# Reading mutations in a nanobody against a SecB-like protein

The target is the preprotein translocase subunit SecB-like protein of Saprospira grandis, possibly just one domain of it. Its site consists mostly of β-strands, with some helix and loop residues.

Target sequence: MKLKLSKTIAPEFYLKHVPKATELVEAKLNLGFKQIYPSEQARRFDIQFHLNLLVPEGYELQVVYTAIFSTEEDIDEQFKTSDFPRVNAPAIAYPFLRAFVGQLSLNAGYKALLLPSINFTEFKQ

Starting nanobody: EVQLVESGGGLVQAGDSLRLSCTASGRTSSRSSMAWFRQAPGKEREFVSVIFRSFGSTDYADSVRGRFSISADSAKNTVYLQMNSLKPEDTAVYYCAVPGPNSISNTNDEEYFDHWGQGTQVTVSS

Predicted starting complex, target first:
Amino acid sequence: MKLKLSKTIAPEFYLKHVPKATELVEAKLNLGFKQIYPSEQARRFDIQFHLNLLVPEGYELQVVYTAIFSTEEDIDEQFKTSDFPRVNAPAIAYPFLRAFVGQLSLNAGYKALLLPSINFTEFKQ
Amino acid sequence: EVQLVESGGGLVQAGDSLRLSCTASGRTSSRSSMAWFRQAPGKEREFVSVIFRSFGSTDYADSVRGRFSISADSAKNTVYLQMNSLKPEDTAVYYCAVPGPNSISNTNDEEYFDHWGQGTQVTVSS
């Protein structure tokens, strides 16, 4: 089955001054991801990232980032447990989140943040 | 260090409602997610619900969707699980959890969460 990344969107994000973060030796990164199967959307699923960063330059960055995928065929339970939504889709979407974060930090007047590489085969379910 | 204290568990009849609380203390300064998991006797711990406190979005396990509701009180650093229409199969120890400062994983998986409460028992009799 072919996956097509149709759209990426950051529906919510903020960057906020946090002076205490300057006490950190290194950035603290919390990144969660999940699959969303919207009701009555037989050929759509989303990968949603929840990013929380605390950065030694003295700020916090929080991002909700959604990558919208379409499929050539209807999504069934076999698809949902497969590597397509669990590994391939997050791997396709993540570089867009990395780019968004890098540009956002730079445009806000900070050093461009480089999120680490992630191997999505390492996660269960 | 993060400390999580659950409360509100007890013995109830099928069809009853119960409200669990989880209060976080310590260095949970980010507005990261807080989640509820449960473990029935002889079973693996399973995801129940999560709230992403930054923007208030929520998610639920299919077995509880429509019956349970998660909410947060940011001023008290507390998350609630309202459990309605309880069934005997909801009997379990309920744990709250928060991710660690460097957690990367699927948001509904146990491995995403580093800090866990002691748990509160919920028993639903038929």
């Amino acid at each position: 089955m072919k996956l097509k990344l149709s759209k990426t969107i950051a529906p919510e994000f903020y960057l906020k001054h946090v002076p205490k973060a300057t006490e950190l030796v290194e950035a603290k990164l919390n990144l969660g991801f999940k699959q969303i199967y919207p009701s009555e959307q037989a050929r759509r699923f989303d990968i949603q990232f929840h990013l929380n960063l605390l950065v030694p330059e003295g700020y916090e960055l929080q991002v909700v980032y959604t990558a919208i995928f379409s499929t050539e065929e209807d999504i069934d339970e076999q698809f949902k447990t497969s590597d397509f939504p669990r590994v391939n889709a997050p791997a396709i979407a993540y570089p867009f989140l990395r780019a968004f974060v890098g540009q956002l930090s730079l445009n806000a007047g900070y050093k461009a943040l480089l999120l680490p590489s992630i191997n999505f085969t390492e996660f269960k379910q | 260090e993060v400390q999580l204290v659950e409360s509100g568990g007890g013995l109830v009849q099928a069809g009853d409602s119960l409200r669990l609380s989880c209060t976080a203390s310590g260095r949970t300064s980010s507005r990261s997610s807080m989640a509820w998991f449960r473990q029935a006797p002889g079973k693996e711990r399973e995801f129940v619900s999560v709230i992403f406190r930054s923007f208030g979005s929520t998610d639920y396990a299919d077995s509880v969707r429509g019956r349970f509701s998660i909410s947060a009180d940011s001023a008290k650093n507390t998350v609630y699980l309202q459990m309605n229409s309880l069934k005997p199969e909801d009997t379990a120890v309920y744990y709250c959890a928060v991710p660690g400062p460097n957690s990367i994983s699927n948001t509904n998986d146990e491995e995403y969460f580093d800090h866990w409460g002691q748990g509160t028992q919920v028993t639903v009799s038929s």

Structures and binding changes alike are computed, not measured. Numbering is sequential along each chain, rather than following an antibody scheme. Mutations are always in the nanobody, and target residues are marked as such. Each mutant is compared with the parent sequence, the best design so far.

## 1. Pro101Ile and Asn106Asp

Problem: In CDR3, Pro101 grazes target residues 28–30, while Asn106 rests against target Phe33 and hydrogen-bonds to target Gln35. What do Pro101Ile and Asn106Asp do?

Solution: Predicted binding is greatly reduced, and no reliable pose emerges. Losing proline's rigidity or adding a charge could be responsible.

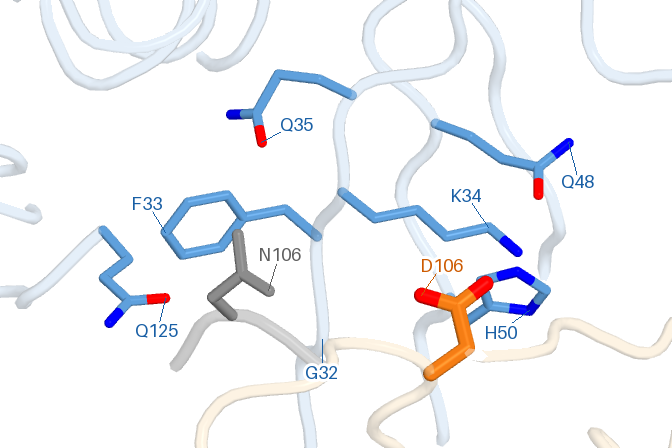
Asn106Asp, overlaid on the parent's pose near target Phe33 and Gln35, with the old side chain gray, the new orange and target residues blue. The close-ups each come from a single predicted structure, whose polar contacts are dashed; a bond that most other predictions lack is treated as absent in the text.

## 2. Gly100Ser and Asn106Leu

Problem: The backbone of CDR3 Gly100 hydrogen-bonds to target Asn30, and Asn106 meets target Phe33 and Gln35. How do Gly100Ser and Asn106Leu fare?

Solution: The calculation strongly disfavors the pair and cannot place it confidently. Leucine lacks asparagine's hydrogen-bonding amide and serine restricts the backbone, so either may be costly.

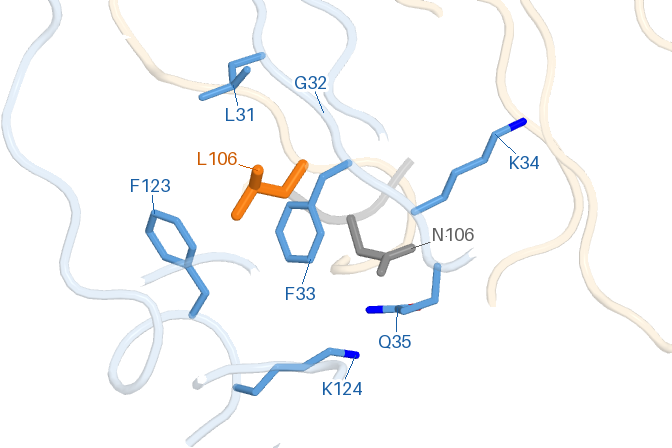
Asn106Leu near target Phe33 and Gln35.

## 3. Asp59Pro and Tyr112Arg

Problem: CDR2 Asp59 forms a salt bridge with target Lys34. CDR3 Tyr112 lies against target residues 30–32, hydrogen-bonding to Asn30 there. What follows from Asp59Pro and Tyr112Arg?

Solution: The mutant is predicted to bind far more weakly, with an uncertain pose. An acid and an aromatic ring disappear together, so their contributions cannot be separated.

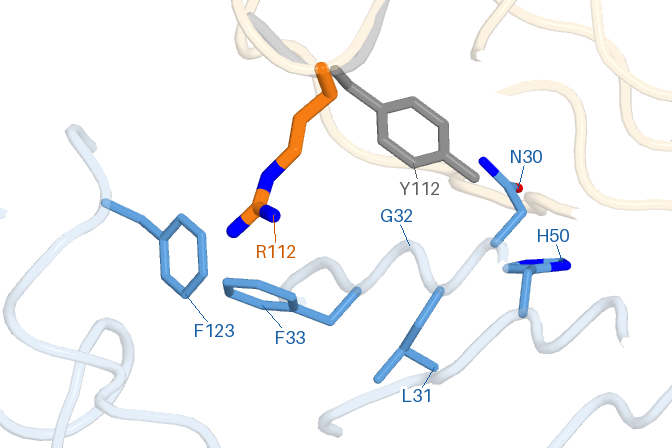
Tyr112Arg, overlaid on the parent's pose beside target Asn30, Leu31 and Gly32.

## 4. Ile104Leu

Problem: CDR3 Ile104 nestles among target Leu29, Leu31, Ile118 and Phe123. What does Ile104Leu do in this hydrophobic patch?

Solution: Predicted binding is sharply reduced. Leucine keeps the other contacts but loses target Leu29. Since the two side chains are isomers, shape probably matters here.

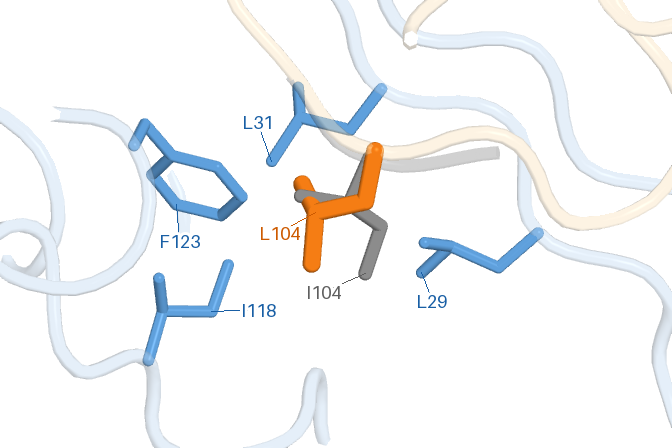
Ile104Leu among target Leu29, Leu31, Ile118 and Phe123.

## 5. Phe52Trp

Problem: CDR2 Phe52 leans on target His50. What is the effect of Phe52Trp?

Solution: Predicted binding is essentially unchanged, so the parent stays. Tryptophan also reaches target Lys34, while nanobody Ser103 loses its backbone hydrogen bond to target Asn30. Either ring apparently fits.

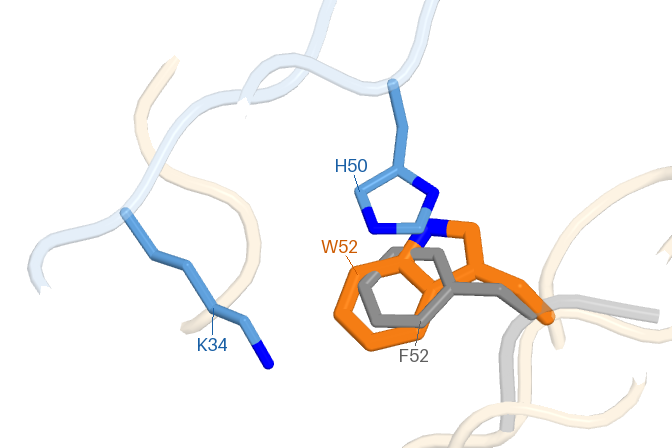
Phe52Trp beside target Lys34 and His50.

## 6. Arg31Tyr and Gly100Trp

Problem: CDR1 Arg31 brushes target Tyr14, Asn52, Glu60 and Gln62, and Gly100 bonds to target Asn30. How do Arg31Tyr and Gly100Trp fare?

Solution: They are heavily disfavored by the calculation, which finds no dependable pose. Tryptophan may crowd the space glycine occupied, though tyrosine could also contribute.

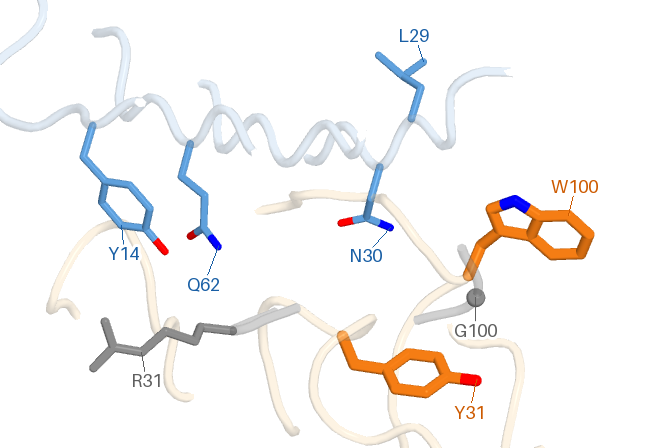
Arg31Tyr and Gly100Trp, overlaid on the parent's pose near target Tyr14, Asn30 and Gln62.

## 7. Ser33Ala

Problem: CDR1 Ser33 makes no consistent contact with the target. What does Ser33Ala do?

Solution: The mutant is predicted to bind more tightly and becomes the parent sequence. Alanine makes no consistent contact either, so contacts do not explain the gain.

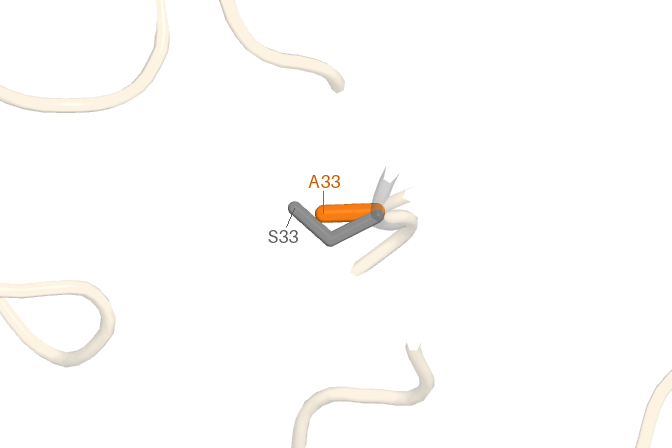
Ser33Ala, with no target residue near enough to draw.

## 8. Asn108Ser

Problem: CDR3 Asn108 has no lasting target contact. What comes of Asn108Ser?

Solution: Predicted binding is about the same, and the mutation is set aside. Serine also stays clear of the target. Nanobody Thr58 and Asp59 gain contacts with target Lys34, without evident benefit.

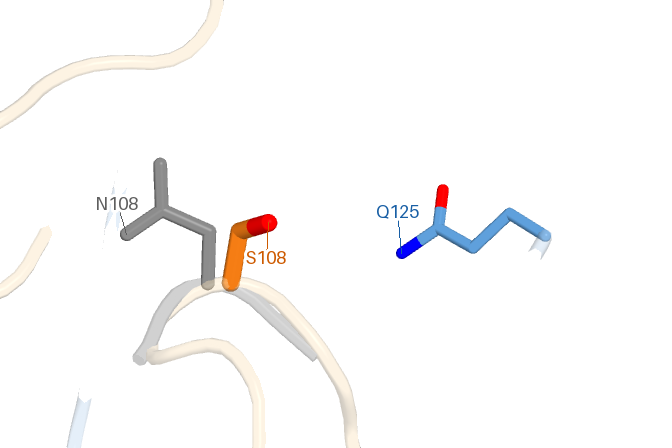
Asn108Ser near target Gln125.

## 9. Ser105Gly and Thr107Ala

Problem: In CDR3, Ser105 pairs backbone to backbone with target Leu31 and Phe33 and touches target Phe123. Thr107 pairs with target Phe33 and packs against target Gly32 and Phe33. What do Ser105Gly and Thr107Ala do?

Solution: Predicted binding is improved, and both mutations join the parent sequence. The backbone bonds survive, although these residues' packing contacts go and nanobody Tyr112 stops packing against target Asn30. Nanobody Phe52, Ser57 and Thr58 now engage target Lys34. Smaller side chains may let the loops settle better, but neither mutation can be credited alone.

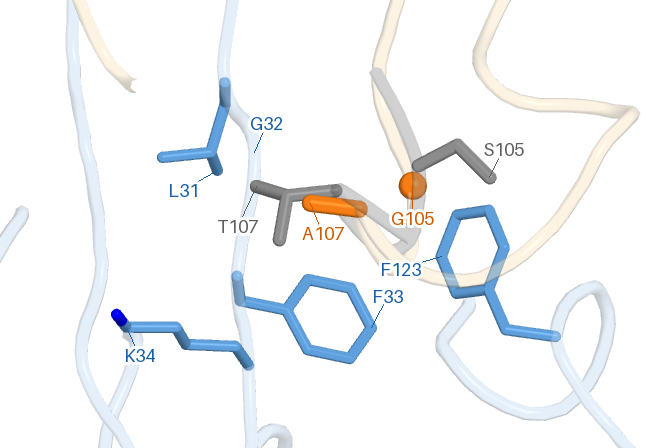
Ser105Gly and Thr107Ala along target Leu31, Gly32 and Phe33.

## 10. Ile104Val

Problem: Ile104 still touches target Leu29, Leu31, Ile118 and Phe123. How does Ile104Val fare?

Solution: Predicted binding holds steady, and isoleucine stays. Valine loses target Leu29 just as leucine did, so that loss alone cannot explain mutant 4. The β-branching shared by valine and isoleucine may suit this strand-like segment, although the two mutants have different parents.

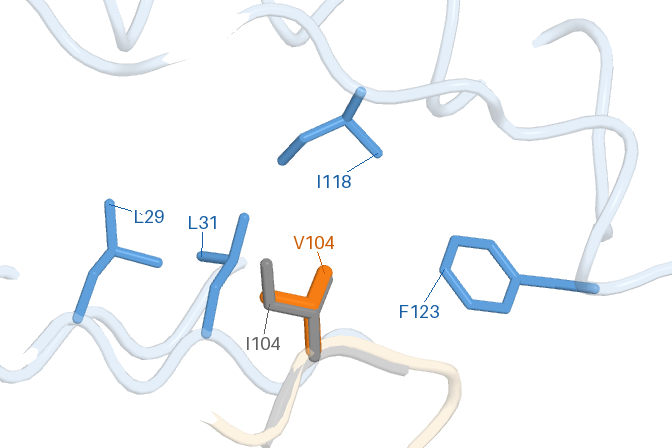
Ile104Val facing target Leu29, Leu31, Ile118 and Phe123.

## 11. Ser57Thr and Asn108Ser

Problem: CDR2 Ser57 hydrogen-bonds to target Lys34 and Gln48, while Asn108 has no stable contact. What happens with Ser57Thr and Asn108Ser?

Solution: The calculation favors the pair, and both are carried forward. Thr57 trades the hydrogen bonds for packing against target His50. Target Lys34 loses its bond to nanobody Thr58 but gains a hydrogen bond from Ser108, a salt bridge from Asp59, and packing from Val50 and Ala107. Enclosing this lysine plausibly helps. Asn108Ser was neutral in an earlier parent, but Ser57Thr is never tested alone.

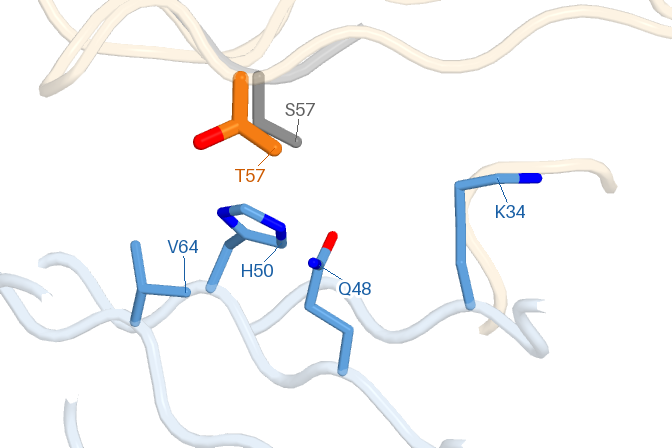
Ser57Thr near target Lys34, Gln48 and His50.

## 12. Arg31Asn and Ser103Trp

Problem: Arg31 touches target Gln62 and sits near the like-charged target Lys16. The backbone of CDR3 Ser103 bonds to target Asn30 and Leu31. What do Arg31Asn and Ser103Trp do?

Solution: The mutant is predicted to bind more weakly. Both positions keep their packing or bonds, Asn31 adds a hydrogen bond to target Glu60, and Trp103 adds a backbone bond to target Leu29. These contacts leave the decline unexplained.

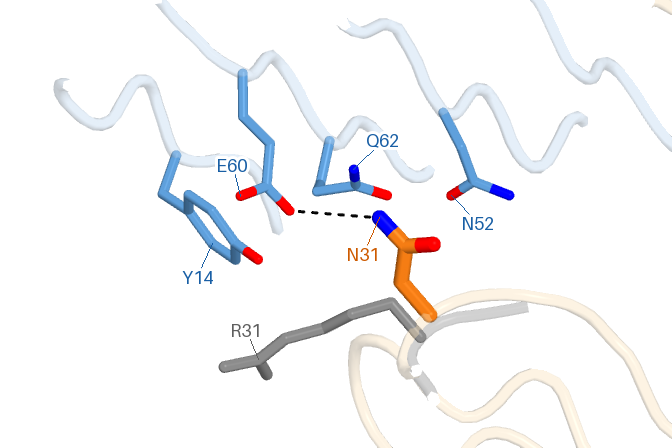
Arg31Asn near target Glu60 and Gln62.

## 13. Phe52Gly

Problem: Phe52 now packs against target Lys34 and His50. What follows from Phe52Gly?

Solution: Predicted binding is much reduced. Glycine has no steady contact, and hydrogen bonds vanish from nanobody Ser54 to target Asn52 and from nanobody Ser108 to target Lys34. Since tryptophan was tolerated, a large ring probably fills this space and supports its neighbors.

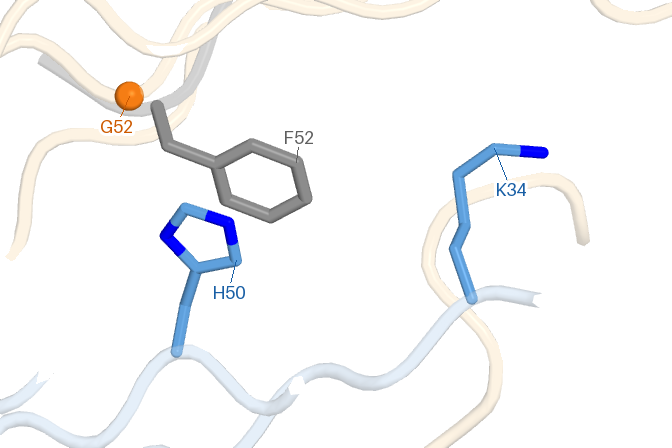
Phe52Gly beside target Lys34 and His50.

## 14. Phe55Gln

Problem: CDR2 Phe55 lies across target Glu12, Phe13, Tyr14, Gln62 and Val64. What is the effect of Phe55Gln?

Solution: The calculation disfavors it. Glutamine retains only target Glu12 and Val64, and nanobody Ser54 loses its bond to target Asn52. A flexible polar side chain likely covers this surface less well than a flat ring.

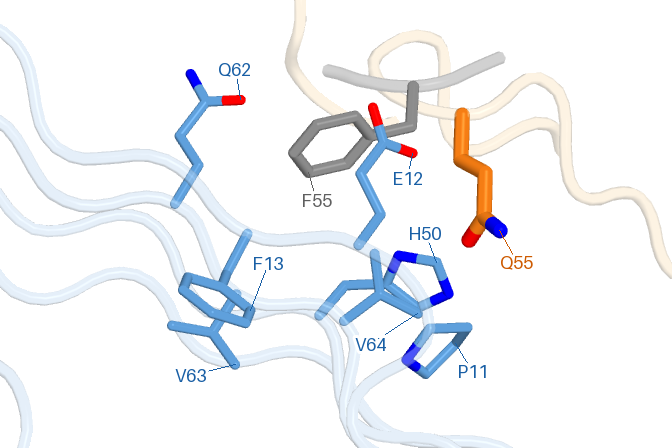
Phe55Gln near target Glu12, Phe13, Gln62 and Val64.

## 15. Phe55Tyr and Gly100Asn

Problem: Phe55 covers that same surface, and Gly100 bonds to target Asn30. How do Phe55Tyr and Gly100Asn fare?

Solution: Much weaker binding is predicted. Asn100 keeps the backbone bond, but Tyr55 shifts toward target Pro11 and His50, leaving target Phe13, Tyr14 and Gln62. The added hydroxyl may displace the ring, or asparagine may strain CDR3.

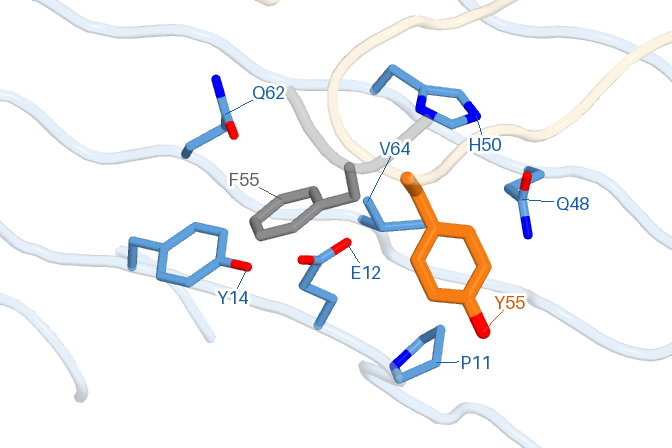
Phe55Tyr near target Pro11, Glu12, His50 and Val64.

## 16. Gly105Phe

Problem: Gly105 pairs with the backbone of target Leu31 and Phe33. What does Gly105Phe do?

Solution: Predicted binding drops steeply. Phenylalanine keeps the pairing and adds packing against target Leu31 and Gly32, but nanobody Phe52 loses target Lys34 and Ser54 loses target Asn52. The bulk probably shifts the nanobody at CDR2's expense.

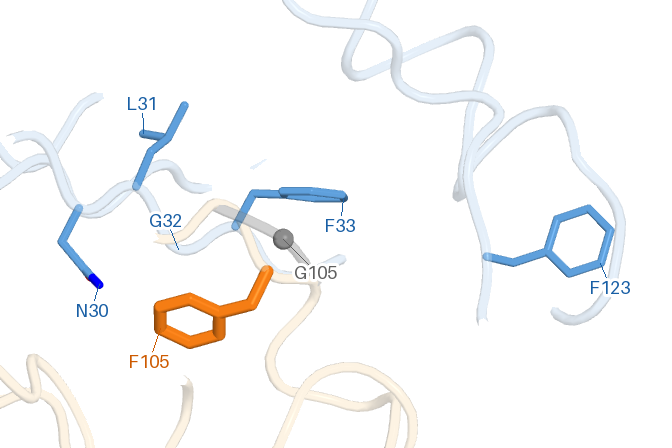
Gly105Phe against target Leu31, Gly32 and Phe33.

## 17. Ser54Thr

Problem: CDR2 Ser54 hydrogen-bonds to target Asn52 and Gln62, and packs against the latter. What comes of Ser54Thr?

Solution: Predicted binding is effectively unchanged, and serine stays. Threonine keeps target Gln62 and exchanges the target Asn52 bond for packing against target Tyr14, perhaps an even trade.

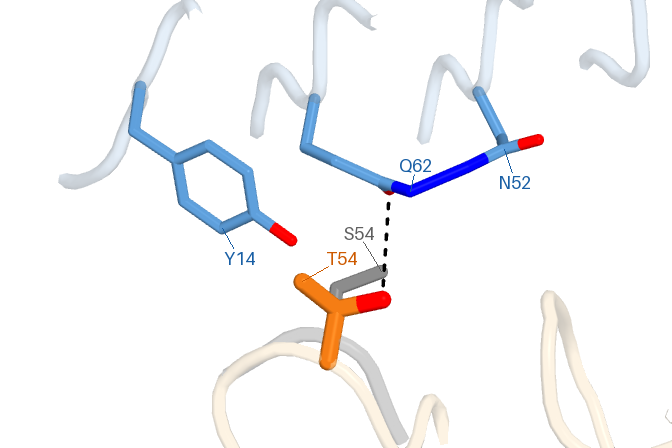
Ser54Thr among target Tyr14, Asn52 and Gln62.

## What this target wants

The best design is mutant 11, carrying Ser33Ala, Ser57Thr, Ser105Gly, Thr107Ala and Asn108Ser. It has a confidently modelled interface and is predicted to bind far more tightly than the starting nanobody.

Final nanobody: EVQLVESGGGLVQAGDSLRLSCTASGRTSSRSAMAWFRQAPGKEREFVSVIFRSFGTTDYADSVRGRFSISADSAKNTVYLQMNSLKPEDTAVYYCAVPGPNSIGNASDEEYFDHWGQGTQVTVSS

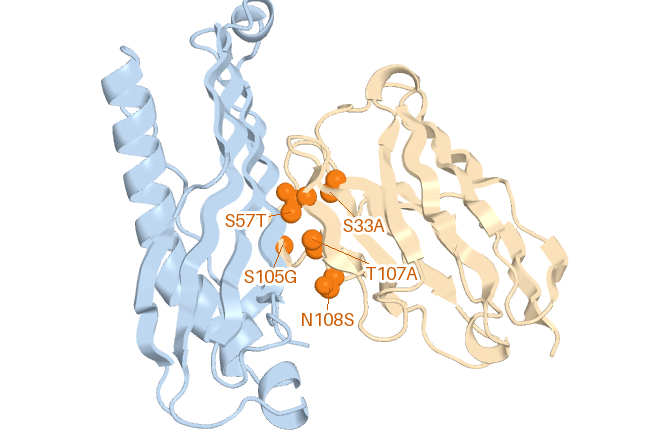
The final complex, with the target pale blue, the nanobody pale orange and side chains differing from the start as orange spheres.

The predictions favor a CDR3 that pairs its backbone with the target strand around Leu31 and Phe33. Small residues suit nanobody positions 105 and 107, and a β-branched hydrophobic residue at 104 suits the patch around target Leu31 and Ile118.

In CDR2, they favor an aromatic ring at 52 against target His50, a small hydroxyl side chain at 54 beside target Gln62, and phenylalanine at 55 over target Phe13, Tyr14 and Val64. Nanobody Val50, Phe52, Asp59, Ala107 and Ser108 together surround target Lys34. Alanine at nanobody position 33 is favored for reasons the contacts do not reveal.

The calculations argue against glycine at nanobody position 52, glutamine at 55, leucine at 104 and bulk at 105. Nanobody Asp59, Gly100, Pro101, Asn106 and Tyr112 are prudently kept, although their replacements were disfavored only in pairs.